# Side-chain replacements in a minibinder against the terminase small subunit

The helical site on the terminase small subunit posed a problem of mixed chemistry. Aliphatic and aromatic side chains lay among glutamines, threonines and charged residues, so a binder had to cover nonpolar surface without depriving polar groups of their partners.

Target sequence: MTEYKDLKMKCTKADPQEPFFTEGKEYDIIKNACGYGIMDNDGEVPEYGTTLFELEQYLNEFWDSKFKLVNIDERTKIRSVFQRTLVQYNKDIAYLQNSIRRNKSNISETQLAVIKVQREAIQELYDEIFKGGNE

Starting minibinder, 78 residues: PKTAREVRLLFRAFRILNQAPVEDEVRREIQRLLFAFARNPTRETADRLLAAVSRQRGEWVDDLARLVREFYAEAMNS

The binder faced the site mainly with its first two helices. All structures and binding outcomes were computed, and none was measured. At each step, a script made replacements in the running best, initially the starting design, and these were discarded unless stated otherwise. Residues belong to the binder unless assigned to the target.

## 1. Phe11Lys + Asp24Arg + Gln31Arg + Arg43Pro

The predicted interface of this variant was far worse than that of the running best. No reliable binding pose emerged. Phe11, on helix 1, had rested against target Val81, Phe82, Thr85 and Ile122. Burying a lysine there was probably costly, although the other replacements may have contributed.

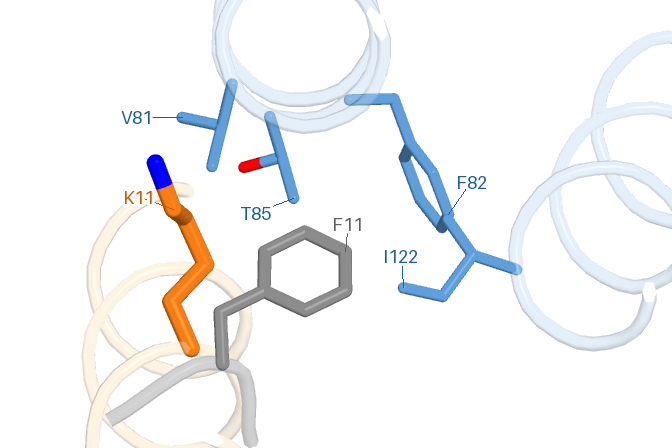
Phe11Lys overlaid on the earlier pose, with the old side chain gray, the new one orange, and target Val81, Phe82, Thr85 and Ile122 blue. Throughout, dashed lines are the polar contacts of just the one model drawn; the text goes by what most predictions agree on, which may be fewer bonds.

## 2. Phe11Val + Arg28Ser

These replacements caused a large loss of predicted affinity. Val11 retained only target Thr85, suggesting that valine was too short to fill the patch. Phe14 took over from Phe35 against target Ile122, while position 28 lost a marginal contact with target Ala113.

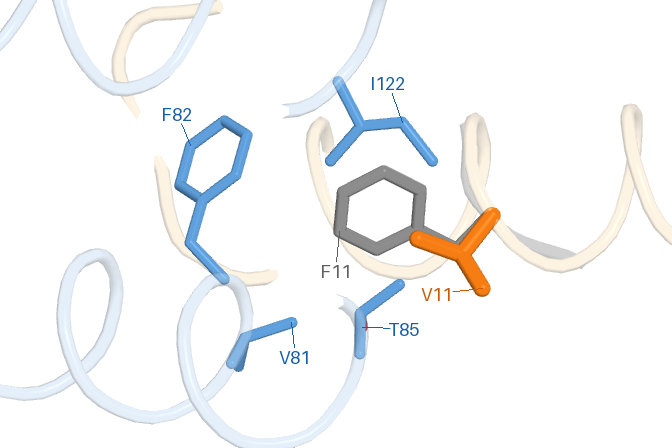
Phe11Val with target Val81, Phe82, Thr85 and Ile122.

## 3. Ala4Ile + Gln31Lys

This variant was predicted to bind far worse, and its placement was uncertain. Ala4, on helix 1, had lain against target Lys77, its backbone hydrogen-bonded to target Glu74. Gln31, on helix 2, had hydrogen-bonded to target Gln118. Crowding at the former site or disruption of the latter could explain the loss.

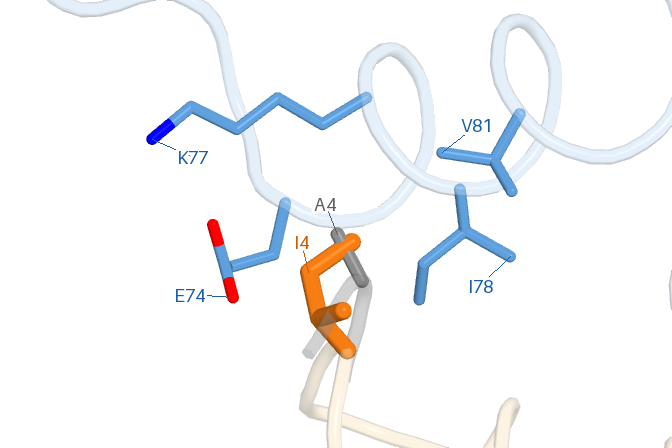
Ala4Ile with target Glu74, Lys77, Ile78 and Val81.

## 4. Val7Glu + Asn18His + Asp24Glu + Gln31Phe

Against the running best, this variant lost heavily on computed affinity and gave no dependable pose. Glu7 put a carboxylate where valine had met the nonpolar target residues Ile78, Val81 and Phe82. Asn18 and Gln31, both hydrogen-bond partners of target Gln118, were also removed, leaving several plausible causes.

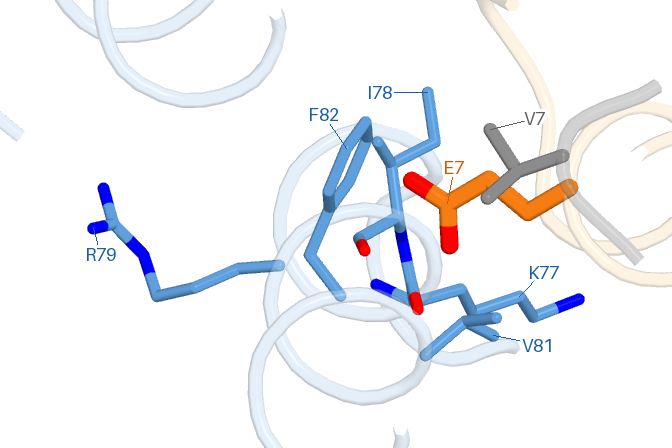
Val7Glu overlaid on the earlier pose, with target Ile78, Val81 and Phe82.

## 5. Ala4Leu + Phe11His + Arg43Glu + Val68Ala

The predicted effect of this combination on binding was strongly unfavorable. The complex could not be modelled confidently. Arg43 and Val68, on helices 3 and 4, had lacked steady target contacts, so added bulk at position 4 and a polar ring in the Phe11 patch were the likelier causes.

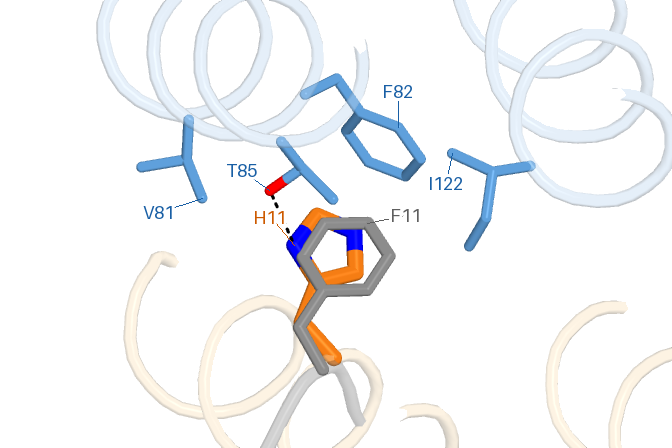
Phe11His with target Val81, Phe82, Thr85 and Ile122.

## 6. Glu6Gln + Gln31Arg

This pair gave a far poorer predicted interface than the running best, with no well-defined pose. Glu6 had not engaged the target consistently, which pointed toward position 31. The long, charged arginine may have been unable to reproduce the hydrogen bond to target Gln118.

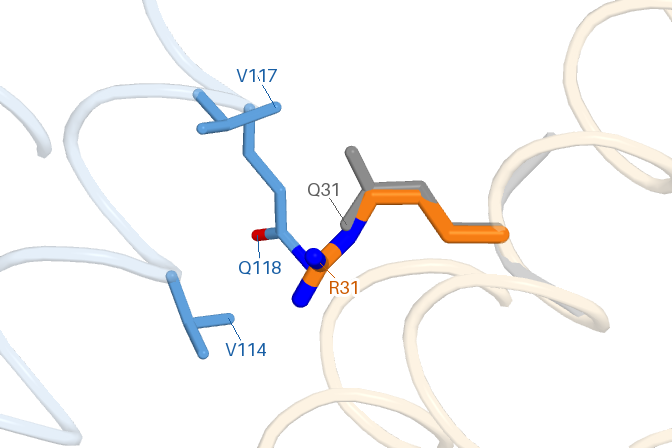
Gln31Arg overlaid on the earlier pose, with target Val114, Val117 and Gln118.

## 7. Ala4Pro + Arg8Gln + Gln31Lys + Ala65Arg

Predicted affinity fell sharply as a result of these replacements, and the binding mode was unresolved. Proline lacks a backbone NH and probably could not preserve the bond from Ala4 to target Glu74. Arg8 had touched target Val81 and Gln31 had bonded to target Gln118, whereas Ala65 had no persistent partner.

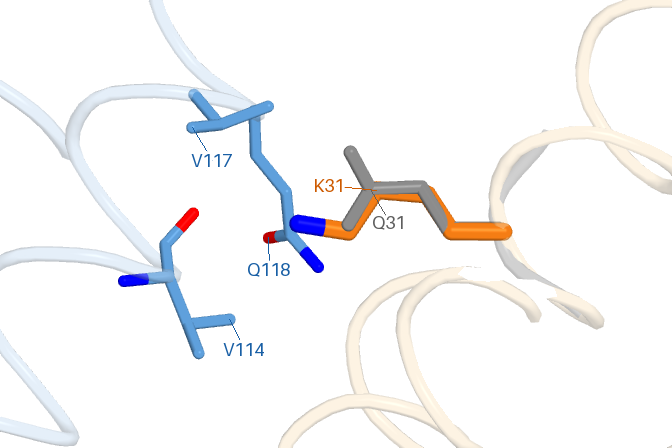
Gln31Lys overlaid on the earlier pose, with target Val114, Val117 and Gln118.

## 8. Arg5Tyr + Val7Tyr

The prediction for this variant was better binding, and it became the running best. Tyr7, on helix 1, kept target Ile78 and Phe82, gave up target Val81, and reached target Leu125 and Ile129. The larger ring plausibly helped by bridging these nonpolar surfaces. Position 5 made no steady contact before or after, but neither replacement was tested alone.

Elsewhere, Arg15 gained contact with target Gln88 and a salt bridge to target Asp92, and Asn18 met target Ile115. Pro1, Phe35 and Arg39 lost their respective contacts with target Leu125, Ile122 and Glu124.

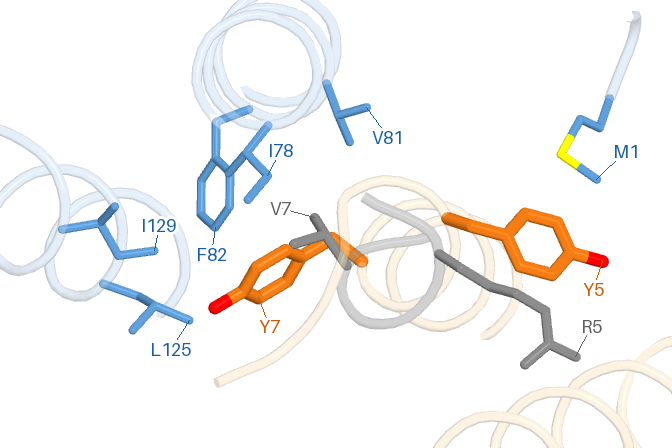
Val7Tyr and Arg5Tyr with target Ile78, Val81, Phe82, Leu125 and Ile129.

## 9. Ala4Ile + Phe14Arg + Arg15Tyr + Gln31Pro

This variant was expected to bind far worse and could not be placed reliably. It enlarged Ala4, removed the salt-bridge partner of target Asp92, and changed Phe14 and Gln31, both neighbors of target Gln118. Proline may also have distorted helix 2.

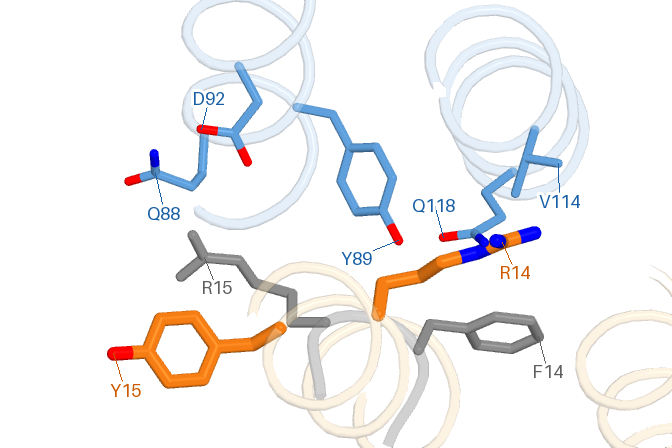
Phe14Arg and Arg15Tyr overlaid on the earlier pose, with target Gln88, Asp92 and Gln118.

## 10. Thr3Ile + Arg28Ala

This variant fell far behind the running best on predicted affinity. Thr3, in the opening loop, had grazed target Glu74 and Ile78, whereas Ile3 lay against target Ile129. Ala4 lost its hydrogen bond and packing, suggesting that the start of helix 1 had shifted. Position 28 remained peripheral, and new contacts from Phe14 to target Ile122 and Gln31 to target Val114 evidently did not compensate.

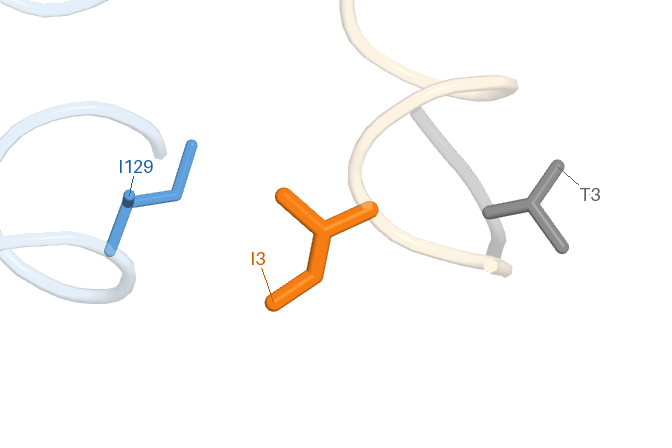
Thr3Ile with target Ile129, the old binder overlaid on the new pose.

## 11. Phe11Gln + Gln31His

The computed effect of this pair on binding was highly unfavorable, and no convincing pose was found. A polar amide replaced the ring that had covered target Val81, Phe82 and Ile122, probably sacrificing nonpolar burial. Histidine may also have been poorly oriented to bond with target Gln118.

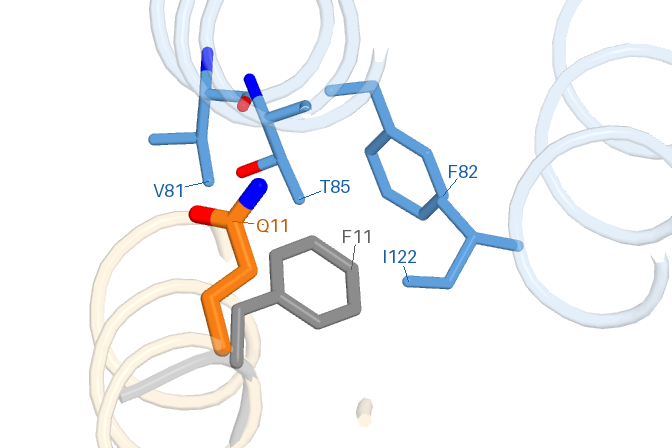
Phe11Gln overlaid on the earlier pose, with target Val81, Phe82, Thr85 and Ile122.

## 12. Phe14Leu + Asp24Tyr + Arg28Thr + Gln31Ser

The predicted interface was better than that of the running best, and all four replacements were carried forward. On helix 2, Asp24 had contacted target Thr110, while Tyr24 also covered target Val114, a surface better suited to a ring than to a carboxylate. The smaller Leu14 and Ser31 preserved packing and hydrogen bonding, respectively, with target Gln118. Thr28, like arginine, only brushed target Val114.

Asn18 gained a hydrogen bond to target Tyr89, and Phe35 gained target Ile122 and Leu125. Tyr7 released target Leu125, and Arg15 lost target Gln88 and Asp92. Smaller side chains may have let the helices settle differently, but no single replacement could be credited.

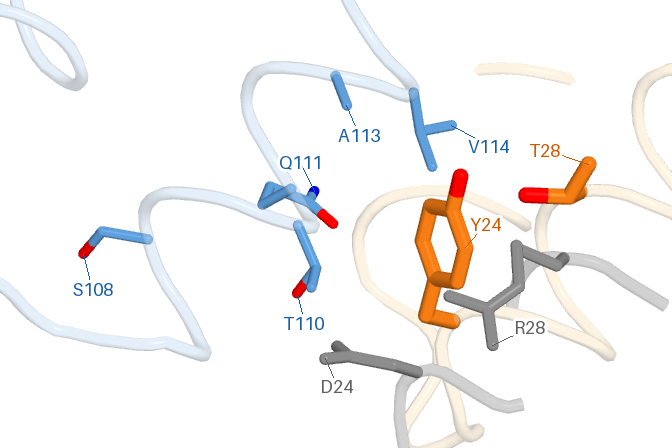
Asp24Tyr and Arg28Thr with target Thr110, Gln111, Ala113 and Val114.

## 13. Leu14Gln + Arg15Lys + Leu17His + Asn18Lys

Much predicted affinity was lost through these helix 1 replacements, along with any clear pose. Asn18 had hydrogen-bonded to target Tyr89 and Gln118, with a backbone bond to target Gln111, a network that lysine was unlikely to reproduce. Gln14 added polarity where leucine had packed, while Arg15 and Leu17 had made little contact.

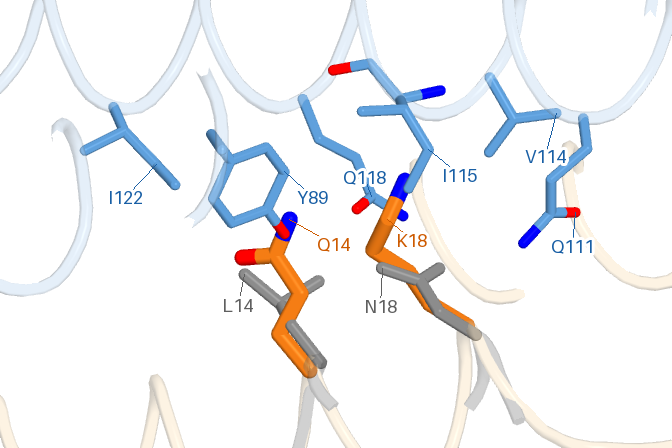
Asn18Lys and Leu14Gln overlaid on the earlier pose, with target Tyr89, Gln111, Ile115 and Gln118.

## 14. Arg15Ala + Asn18Asp + Tyr24Lys + Phe35Met

For this variant, the prediction was far weaker binding, without a trustworthy pose. Aspartate resembles asparagine in shape but carries a charge and lacks its side-chain donor, which may have upset the bonds around target Gln118. Removing the rings of Tyr24 and Phe35 probably also weakened helix 2 packing against the target.

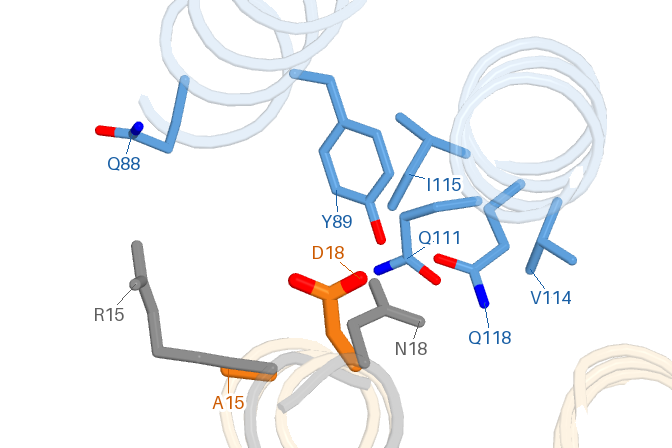
Asn18Asp and Arg15Ala overlaid on the earlier pose, with target Gln88, Tyr89, Ile115 and Gln118.

## 15. Asn18Tyr + Phe35Leu

This variant was modelled as binding far worse. Tyr18 touched target Asp92, Val114 and Ile115 but made none of the asparagine's hydrogen bonds. Leu35 held no stable contact where phenylalanine had covered target Gln118, Ala121, Ile122 and Leu125. Arg27, Ser31 and Arg39 also lost polar interactions. These losses apparently outweighed gains that included a restored salt bridge from Arg15 to target Asp92.

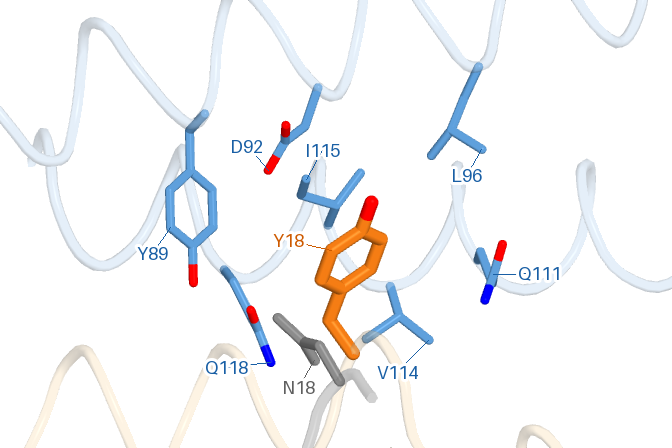
Asn18Tyr with target Tyr89, Asp92, Val114, Ile115 and Gln118.

## 16. Ala4Gln + Phe35Gly

This variant trailed the running best by a wide margin in computed affinity, and its orientation was uncertain. Glutamine may have crowded target Lys77 and Ile78, where alanine had fitted. Glycine removed the ring covering target Ala121, Ile122 and Leu125 and could also have loosened helix 2.

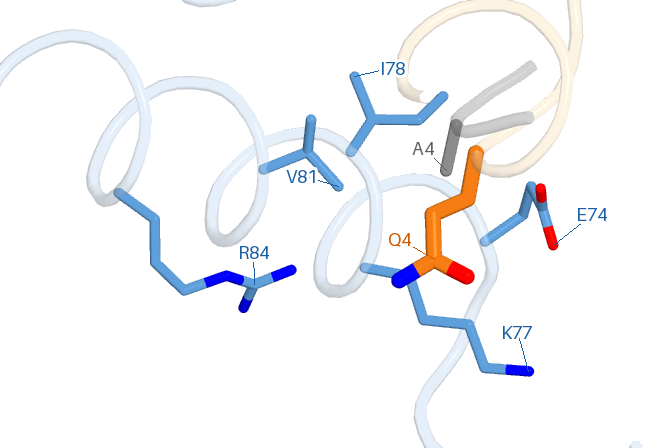
Ala4Gln with target Glu74, Lys77, Ile78 and Val81.

## 17. Phe11Tyr + Arg39Glu

These replacements were predicted to be very unfavorable for binding and yielded no reliable complex. Arg39, on helix 2, had formed salt bridges with target Glu124 and Glu128, so reversing its charge probably introduced repulsion. The Tyr11 hydroxyl may also have suited its largely nonpolar patch poorly, but the effects were not separated.

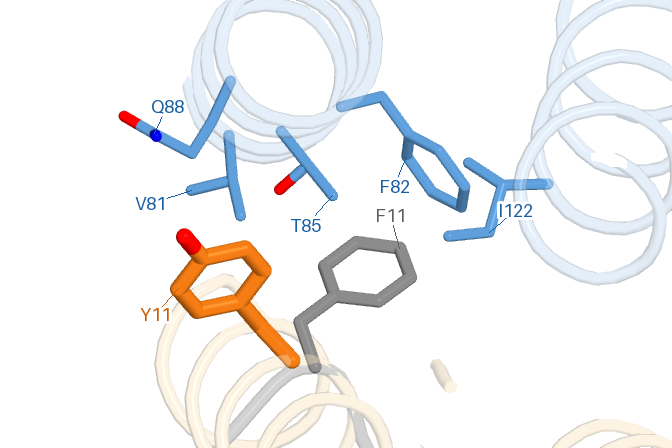
Phe11Tyr with target Val81, Phe82, Thr85 and Ile122.

## 18. Ala4Ile + Phe11His

The computed interface for this pair was far inferior to that of the running best, with no settled pose. Both replacements had appeared in earlier discarded variants. The result again fitted crowding near target Lys77 and Ile78, misplaced polarity near target Phe82 and Ile122, or both.

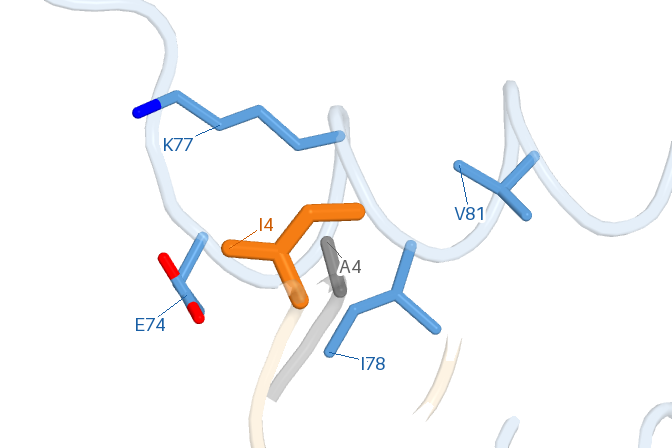
Ala4Ile with target Glu74, Lys77, Ile78 and Val81.

## 19. Tyr7Phe + Arg15Met + Tyr24Leu + Arg27Leu

Predicted affinity dropped steeply with these replacements. Phe7 kept target Ile78 and Ile129 but lost target Phe82, and Leu24 no longer engaged target Thr110 or Val114. Leu27 still met target Val114, but the hydrogen bonds from positions 27 and 18 to target Gln111 disappeared. Position 15 remained without a steady partner. Greater hydrophobicity thus came with less packing and less hydrogen bonding.

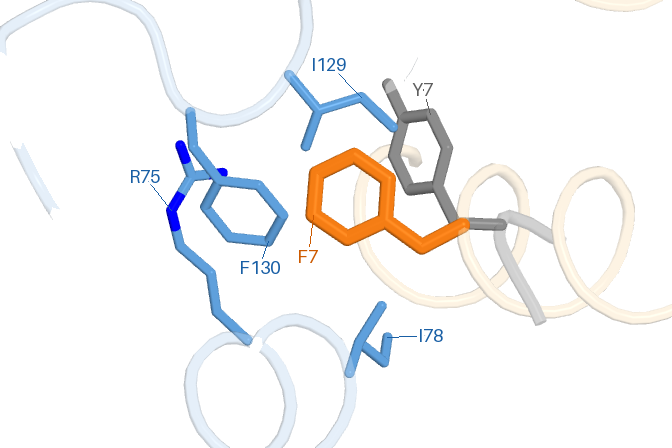
Tyr7Phe with target Ile78, Ile129 and Phe130, the old binder overlaid on the new pose.

## Final design and preferences of the site

The best design overall came from step 12 and carried Arg5Tyr + Val7Tyr + Phe14Leu + Asp24Tyr + Arg28Thr + Gln31Ser. It was predicted to bind far better than the starting design, with a confidently modelled interface.

Final sequence: PKTAYEYRLLFRALRILNQAPVEYEVRTEISRLLFAFARNPTRETADRLLAAVSRQRGEWVDDLARLVREFYAEAMNS

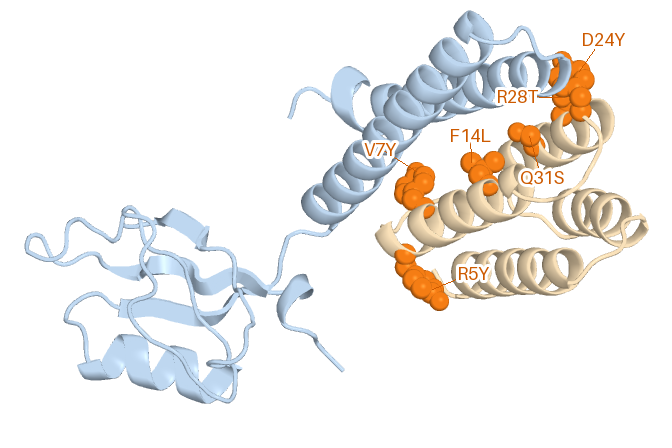
The final complex, with the target pale blue, the binder pale orange, and side chains that differ from the start as orange spheres.

Because replacements were always combined, individual preferences remained inferences. The predictions favored aromatic rings over the target's nonpolar patches: Tyr7 on target Ile78, Phe82 and Ile129; Phe11 on target Val81, Phe82 and Ile122; Tyr24 on target Thr110 and Val114; and Phe35 on target Ala121, Ile122 and Leu125. A small alanine suited position 4, where the backbone bonded to target Glu74.

Around target Gln118, they favored compact, neutral hydrogen-bonding residues, Asn18 and Ser31, beside a nonpolar Leu14. Arginine suited position 27, next to target Gln111, and position 39, opposite target Glu124 and Glu128.

The predictions argued against bulk or proline at position 4, smaller or more polar residues at 11, loss of the ring at 35, charged or aromatic residues at 18 and 31, proline at 31, and acidic residues at 7 and 39.